Tuning a minibinder against a carbon-nitrogen hydrolase family protein

A tryptophan on a loop was the landmark of this site on a carbon-nitrogen hydrolase family protein from Phascolarctobacterium. Beside it lay several strands and a helix bearing a second tryptophan. All structures and binding outcomes described here came from computation, and none was measured.

Target sequence: MKVALCHLELSNGPEQKNIELLEKAVRIAAEKGANWVITPETAVQGYYFYKLEPETKVDKQPSSKLSFLLSLVKDYGLFLFLGCGEYDSELNCNFNSCIVFEPSGEICGRHRKIISHGIGAEAWARTADVLKPIDCLNIKVGVLVCADAWYSEHAKKMQKKGAQIIIDIAAWRGLQRKFVAIR

Starting binder, 70 residues: SDVLLLTPPSLRSAPRRYSPAERRHARALRRLARAARAARRARGEPSRPLIIIRVRAGPGSEIVERDLDV

The binder's second strand paired with the target's backbone from Q164 to W172, and its third strand ran along target M1 to H7. Its second helix lay against target W150 and the landmark, W172. Each mutant was made from, and compared with, the best design so far, called the reference. Changed positions always belong to the binder.

Mutant 1. The changes were R to T at position 24, in the second helix, and I to A at position 52, in the second strand. R24 had rested on target W150, while I52 only grazed target I166. Predicted affinity decreased. Both replacements kept those contacts, but binder I51 lost its backbone hydrogen bond to target Q164. Either change could have been responsible, since threonine suits helices poorly and alanine favors strands less than isoleucine does.

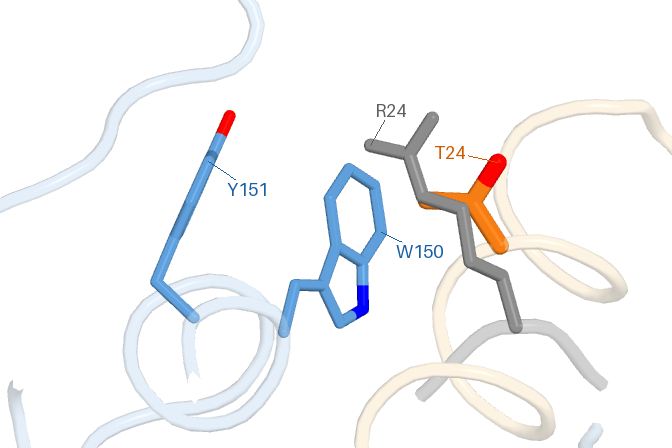
R to T at position 24 near target W150 and Y151, with the old side chain gray, the new one orange and target residues blue. Here and below, any dashes link polar atoms that lie close in one sampled model; the description keeps to bonds found in a majority of the models.

Mutant 2. I to P at position 53 replaced a strand residue that nestled among target L5, I38, I165 and I167 and made backbone hydrogen bonds to I166 and D168. The change was predicted to be harmful. The mutant could not be placed reliably on the target. Proline lacks an amide hydrogen, so it probably disrupted the strand pairing.

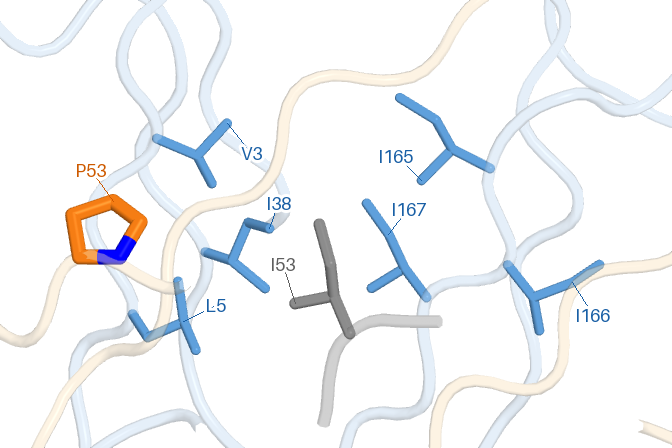
I to P at position 53, overlaid on the earlier pose, among target L5, I38, I165 and I167.

Mutant 3. P to D at position 15 altered a loop residue with no consistent target contact. The predicted effect was neutral, and the starting design remained the reference. Aspartate found no partner either, which probably explained the tolerance.

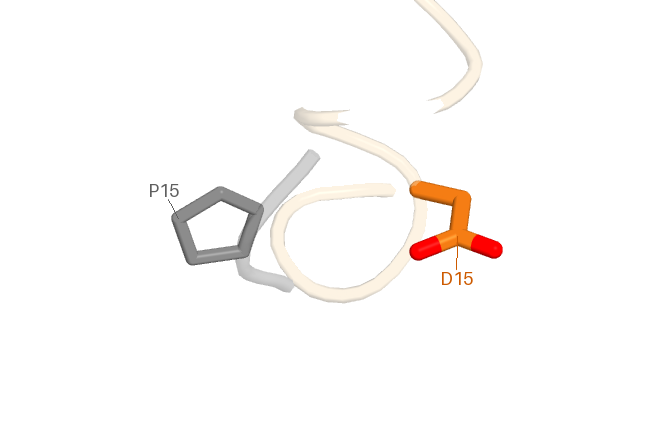
P to D at position 15, with the old binder overlaid on the new pose and no target residue near enough to draw.

Mutant 4. R to A at position 54, in the second strand, removed an arginine that formed a salt bridge with target D168 and leaned on W172. Predicted affinity increased greatly, and this mutant became the reference. Alanine only brushed target L5, H7 and D168, while binder P8 now reached W172. The arginine may have crowded this spot, at a cost its salt bridge did not repay.

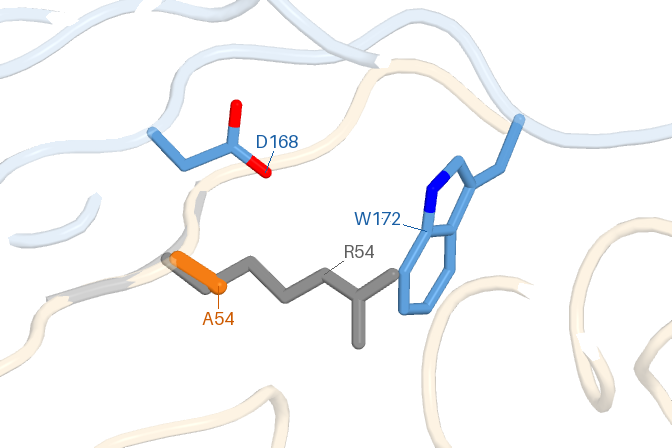
R to A at position 54, beside target D168 and W172.

Mutant 5. R to K at position 56 came with S to I at position 61. R56, in the second strand, had lain against target H7 and W172, with backbone hydrogen bonds to H7 and L8. S61, in the following loop, had touched target L8 and hydrogen-bonded to the E9 backbone. The pair was predicted to be very harmful. K56 kept W172 but lost the H7 packing and the L8 bond, and I61 moved to target C6, A25 and I28. Binder A57 also lost its backbone bond to target A170. The turn between the strands seemed to have loosened, though neither change could be singled out.

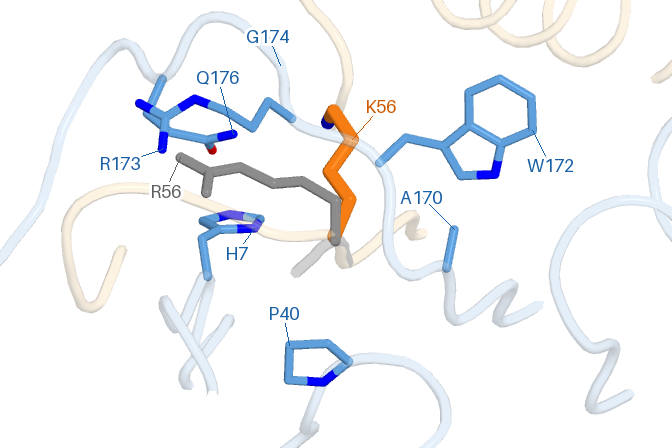
R to K at position 56, with target H7, W172 and G174.

Mutant 6. The changes were Y to W at position 18, in a loop, and A to R at position 28, in the second helix. Y18 had contacted target W172, and A28 target W150. The predicted effect was strongly negative. Each new residue kept the same partner, but binder P8 left W172 and binder L50 left target Q164. Extra bulk at either tryptophan might have been the cause, although the contacts did not explain so large a drop.

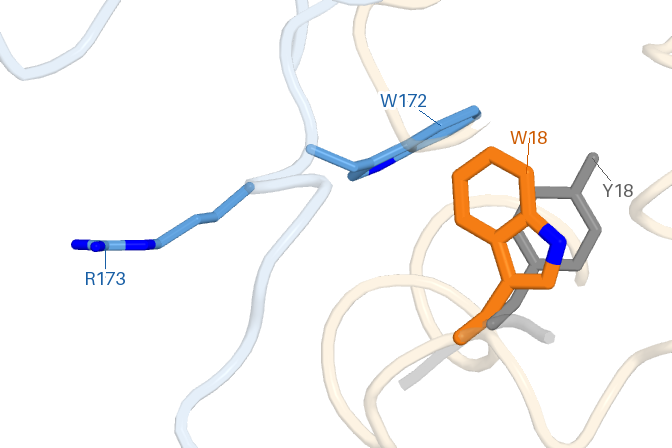
Y to W at position 18, next to target W172 and R173.

Mutant 7. L to E at position 50 was combined with E to P at position 65. L50, in the second strand, had rested on target Q159 and Q164, and E65, in the third, on target K2, A4 and K32. Predicted affinity decreased sharply. The binder shifted, E50 traded its packing for a backbone bond to target I166, and P65 lost target A4. Binder I51 also lost its bond to target Q164. A charge replacing a hydrophobic contact and a proline within a strand were both plausible causes.

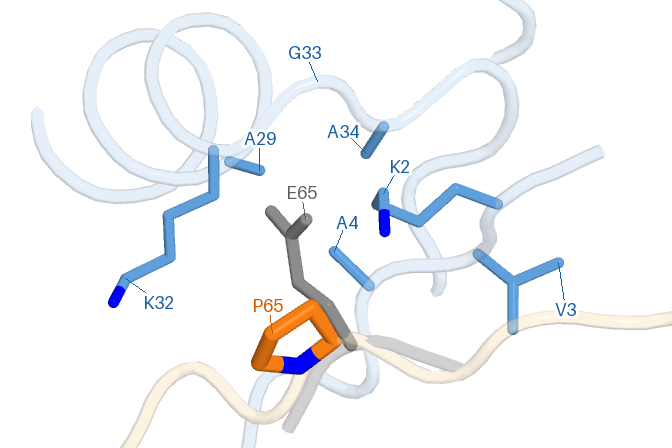
E to P at position 65, near target K2, A4 and K32.

Mutant 8. E to F at position 22, in the second helix, accompanied S to N at position 61. E22 had touched target W172 and hydrogen-bonded to the R173 backbone, and S61 had engaged target L8 and E9. Together they were predicted to be harmful. F22 kept only W172, while N61 kept the E9 bond but swapped target L8 for L21. Binder P8 and A57 lost their hold on W172, perhaps crowded by the phenylalanine, though the asparagine could also have contributed.

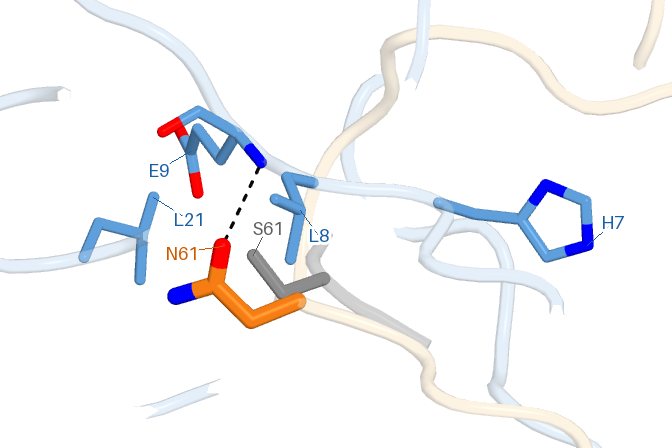
S to N at position 61, with target L8, E9 and L21.

Mutant 9. L to F at position 50 enlarged the strand residue lying on target Q159 and Q164. The predicted effect was positive, making this the new reference. Phenylalanine kept both contacts and added target I166. Its broad ring probably covered this partly hydrophobic surface better than leucine had.

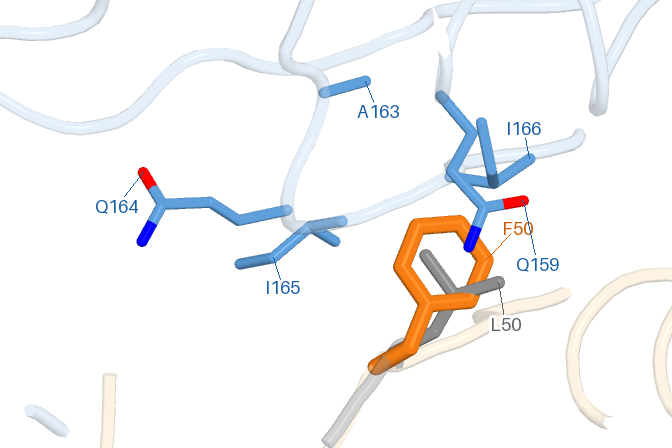
L to F at position 50, against target Q159, Q164 and I166.

Mutant 10. The second helix received E to V at position 22 and L to M at position 32. In the reference, E22 touched target W172 and R173 and hydrogen-bonded to the backbone of R173 and G174, while L32 touched target A155. Predicted affinity increased, and both changes were carried forward. V22 kept only W172, but binder S19 now made a backbone bond to target R173. M32 reached target A149 as well as A155, and binder R31 bonded to the target's W150 backbone. The helix may have seated better, through either change or both.

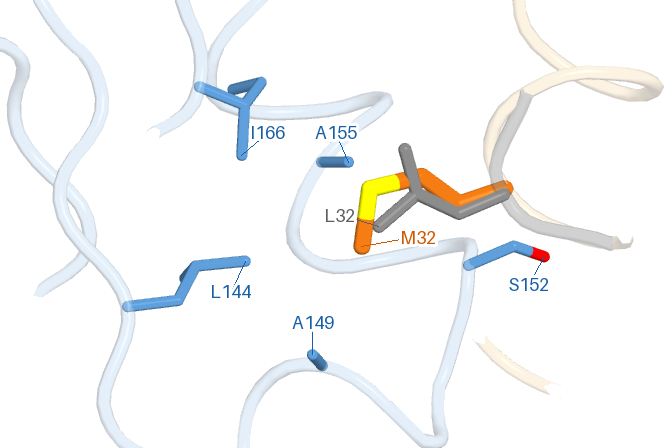
L to M at position 32, near target A149 and A155.

Mutant 11. A to D at position 21 altered a helix residue that had no lasting target contact in the reference. It was predicted to be harmless but offered no gain, so it was not kept. Aspartate only skimmed target R173, apparently too lightly for the opposite charges to matter.

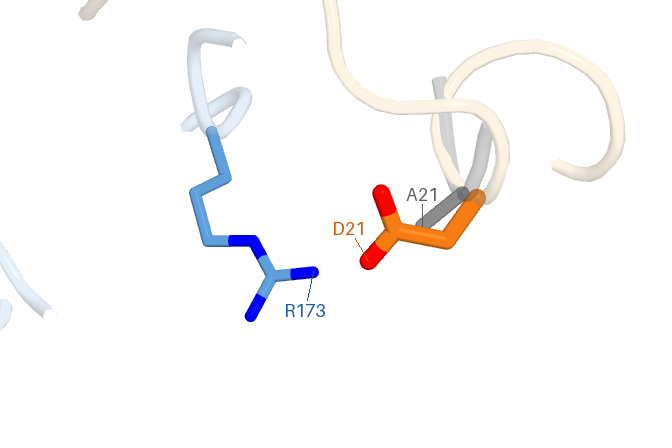
A to D at position 21, near target R173.

Mutant 12. I to L at position 53 revisited the strand residue that touched target L5, I38 and I167 and paired with I166 and D168. Predicted affinity was essentially unchanged, and the reference stood. Leucine kept the backbone bonds and exchanged target I38 for I165. Unlike proline, it probably supplied both things needed here, a hydrophobic side chain and a free backbone amide.

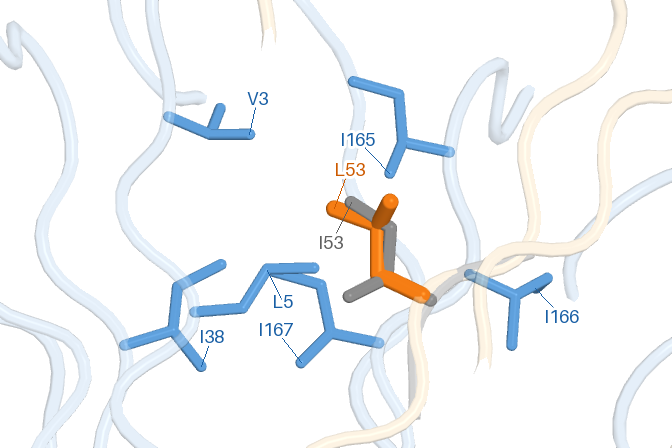
I to L at position 53, among target L5, I38, I165 and I167.

Mutant 13. R to Q at position 56 replaced the arginine that lay against target H7 and W172 and made backbone bonds to H7 and L8. The predicted effect was negative. Glutamine kept the H7 bond and gained one to the target's A171 backbone, but lost the packing and the L8 bond. Binder Y18 also left W172. Since the lysine in mutant 5 had lost the H7 packing too, arginine's length and flat end may have mattered more than charge alone.

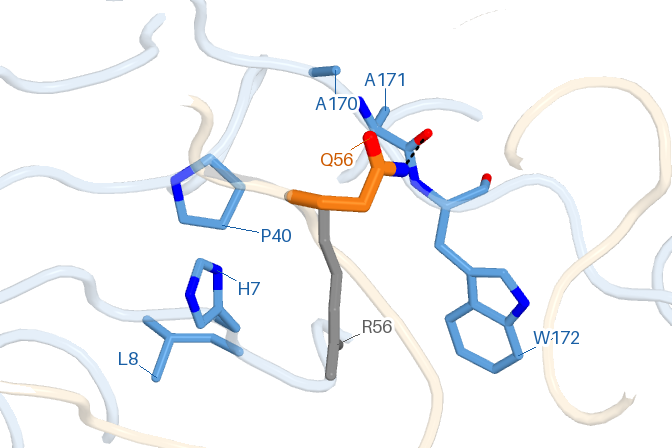
R to Q at position 56, with target H7, L8, A171 and W172.

Mutant 14. G to A at position 58 added a methyl group in the turn between the strands, where glycine made a backbone bond to target L8. Predicted affinity decreased greatly. Alanine kept that bond and touched target H7, but binder P8 and Y18 lost W172, and binder S19 lost its bond to target R173. The turn probably had little room for a side chain, or needed backbone angles that favor glycine.

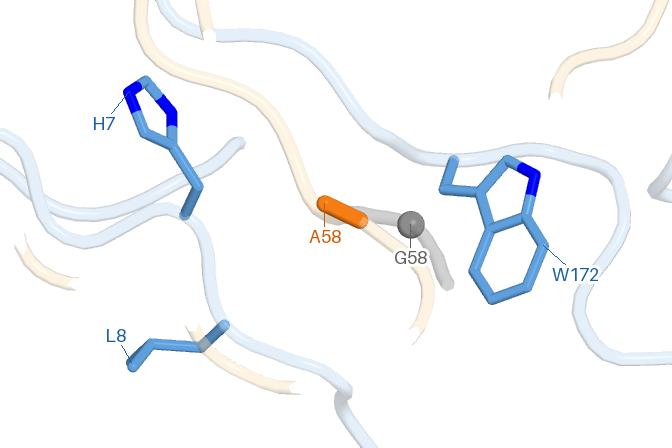
G to A at position 58, beside target H7, L8 and W172.

Mutant 15. A to L at position 39 enlarged a helix residue that made only glancing contact with target Q159. The predicted effect was neutral, and the change was not kept. Leucine settled on target Q159 and K160, but binder R17 and S19 lost their backbone bonds to target L175 and R173. The gains and losses may have cancelled.

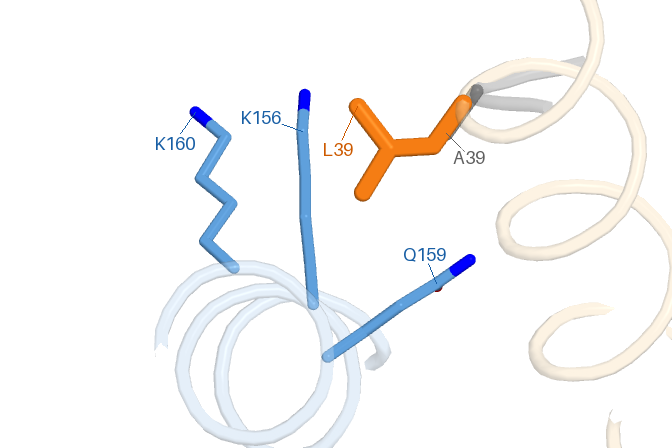
A to L at position 39, near target Q159 and K160.

The best design was mutant 10, with far higher predicted affinity than the start and a confidently modelled interface. It carried E to V at position 22, L to M at position 32, L to F at position 50 and R to A at position 54.

Final sequence: SDVLLLTPPSLRSAPRRYSPAVRRHARALRRMARAARAARRARGEPSRPFIIIAVRAGPGSEIVERDLDV

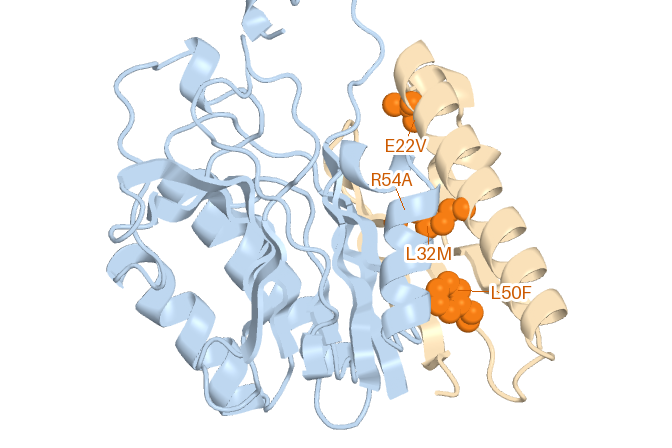
The final complex, with the target pale blue, the binder pale orange and side chains differing from the start as orange spheres.

Overall, the predictions favored a binder that completed the target's sheet. Binder I51, I53, V55 and A57 paired along target Q164 to W172, and binder E62, V64, R66 and L68 along target H7 to M1, with hydrophobic side chains on the adjoining surface. Isoleucine or leucine suited position 53. The clearest preferences were small alanine at 54, aromatic phenylalanine at 50, arginine at 56 and glycine at 58. Around target W172 and W150, the best design placed P8, Y18, V22, H25 and A28, with M32 nearby, although V22 and M32 were supported only as a pair. Positions 15, 21 and 39 were tolerant.

The predictions argued against proline in the paired strands, arginine at 54 despite its salt bridge, and even a methyl group at 58. Less certainly, because those changes came in pairs, they disfavored bulkier residues against the tryptophans, a negative charge at 50 and replacing the serine at 61.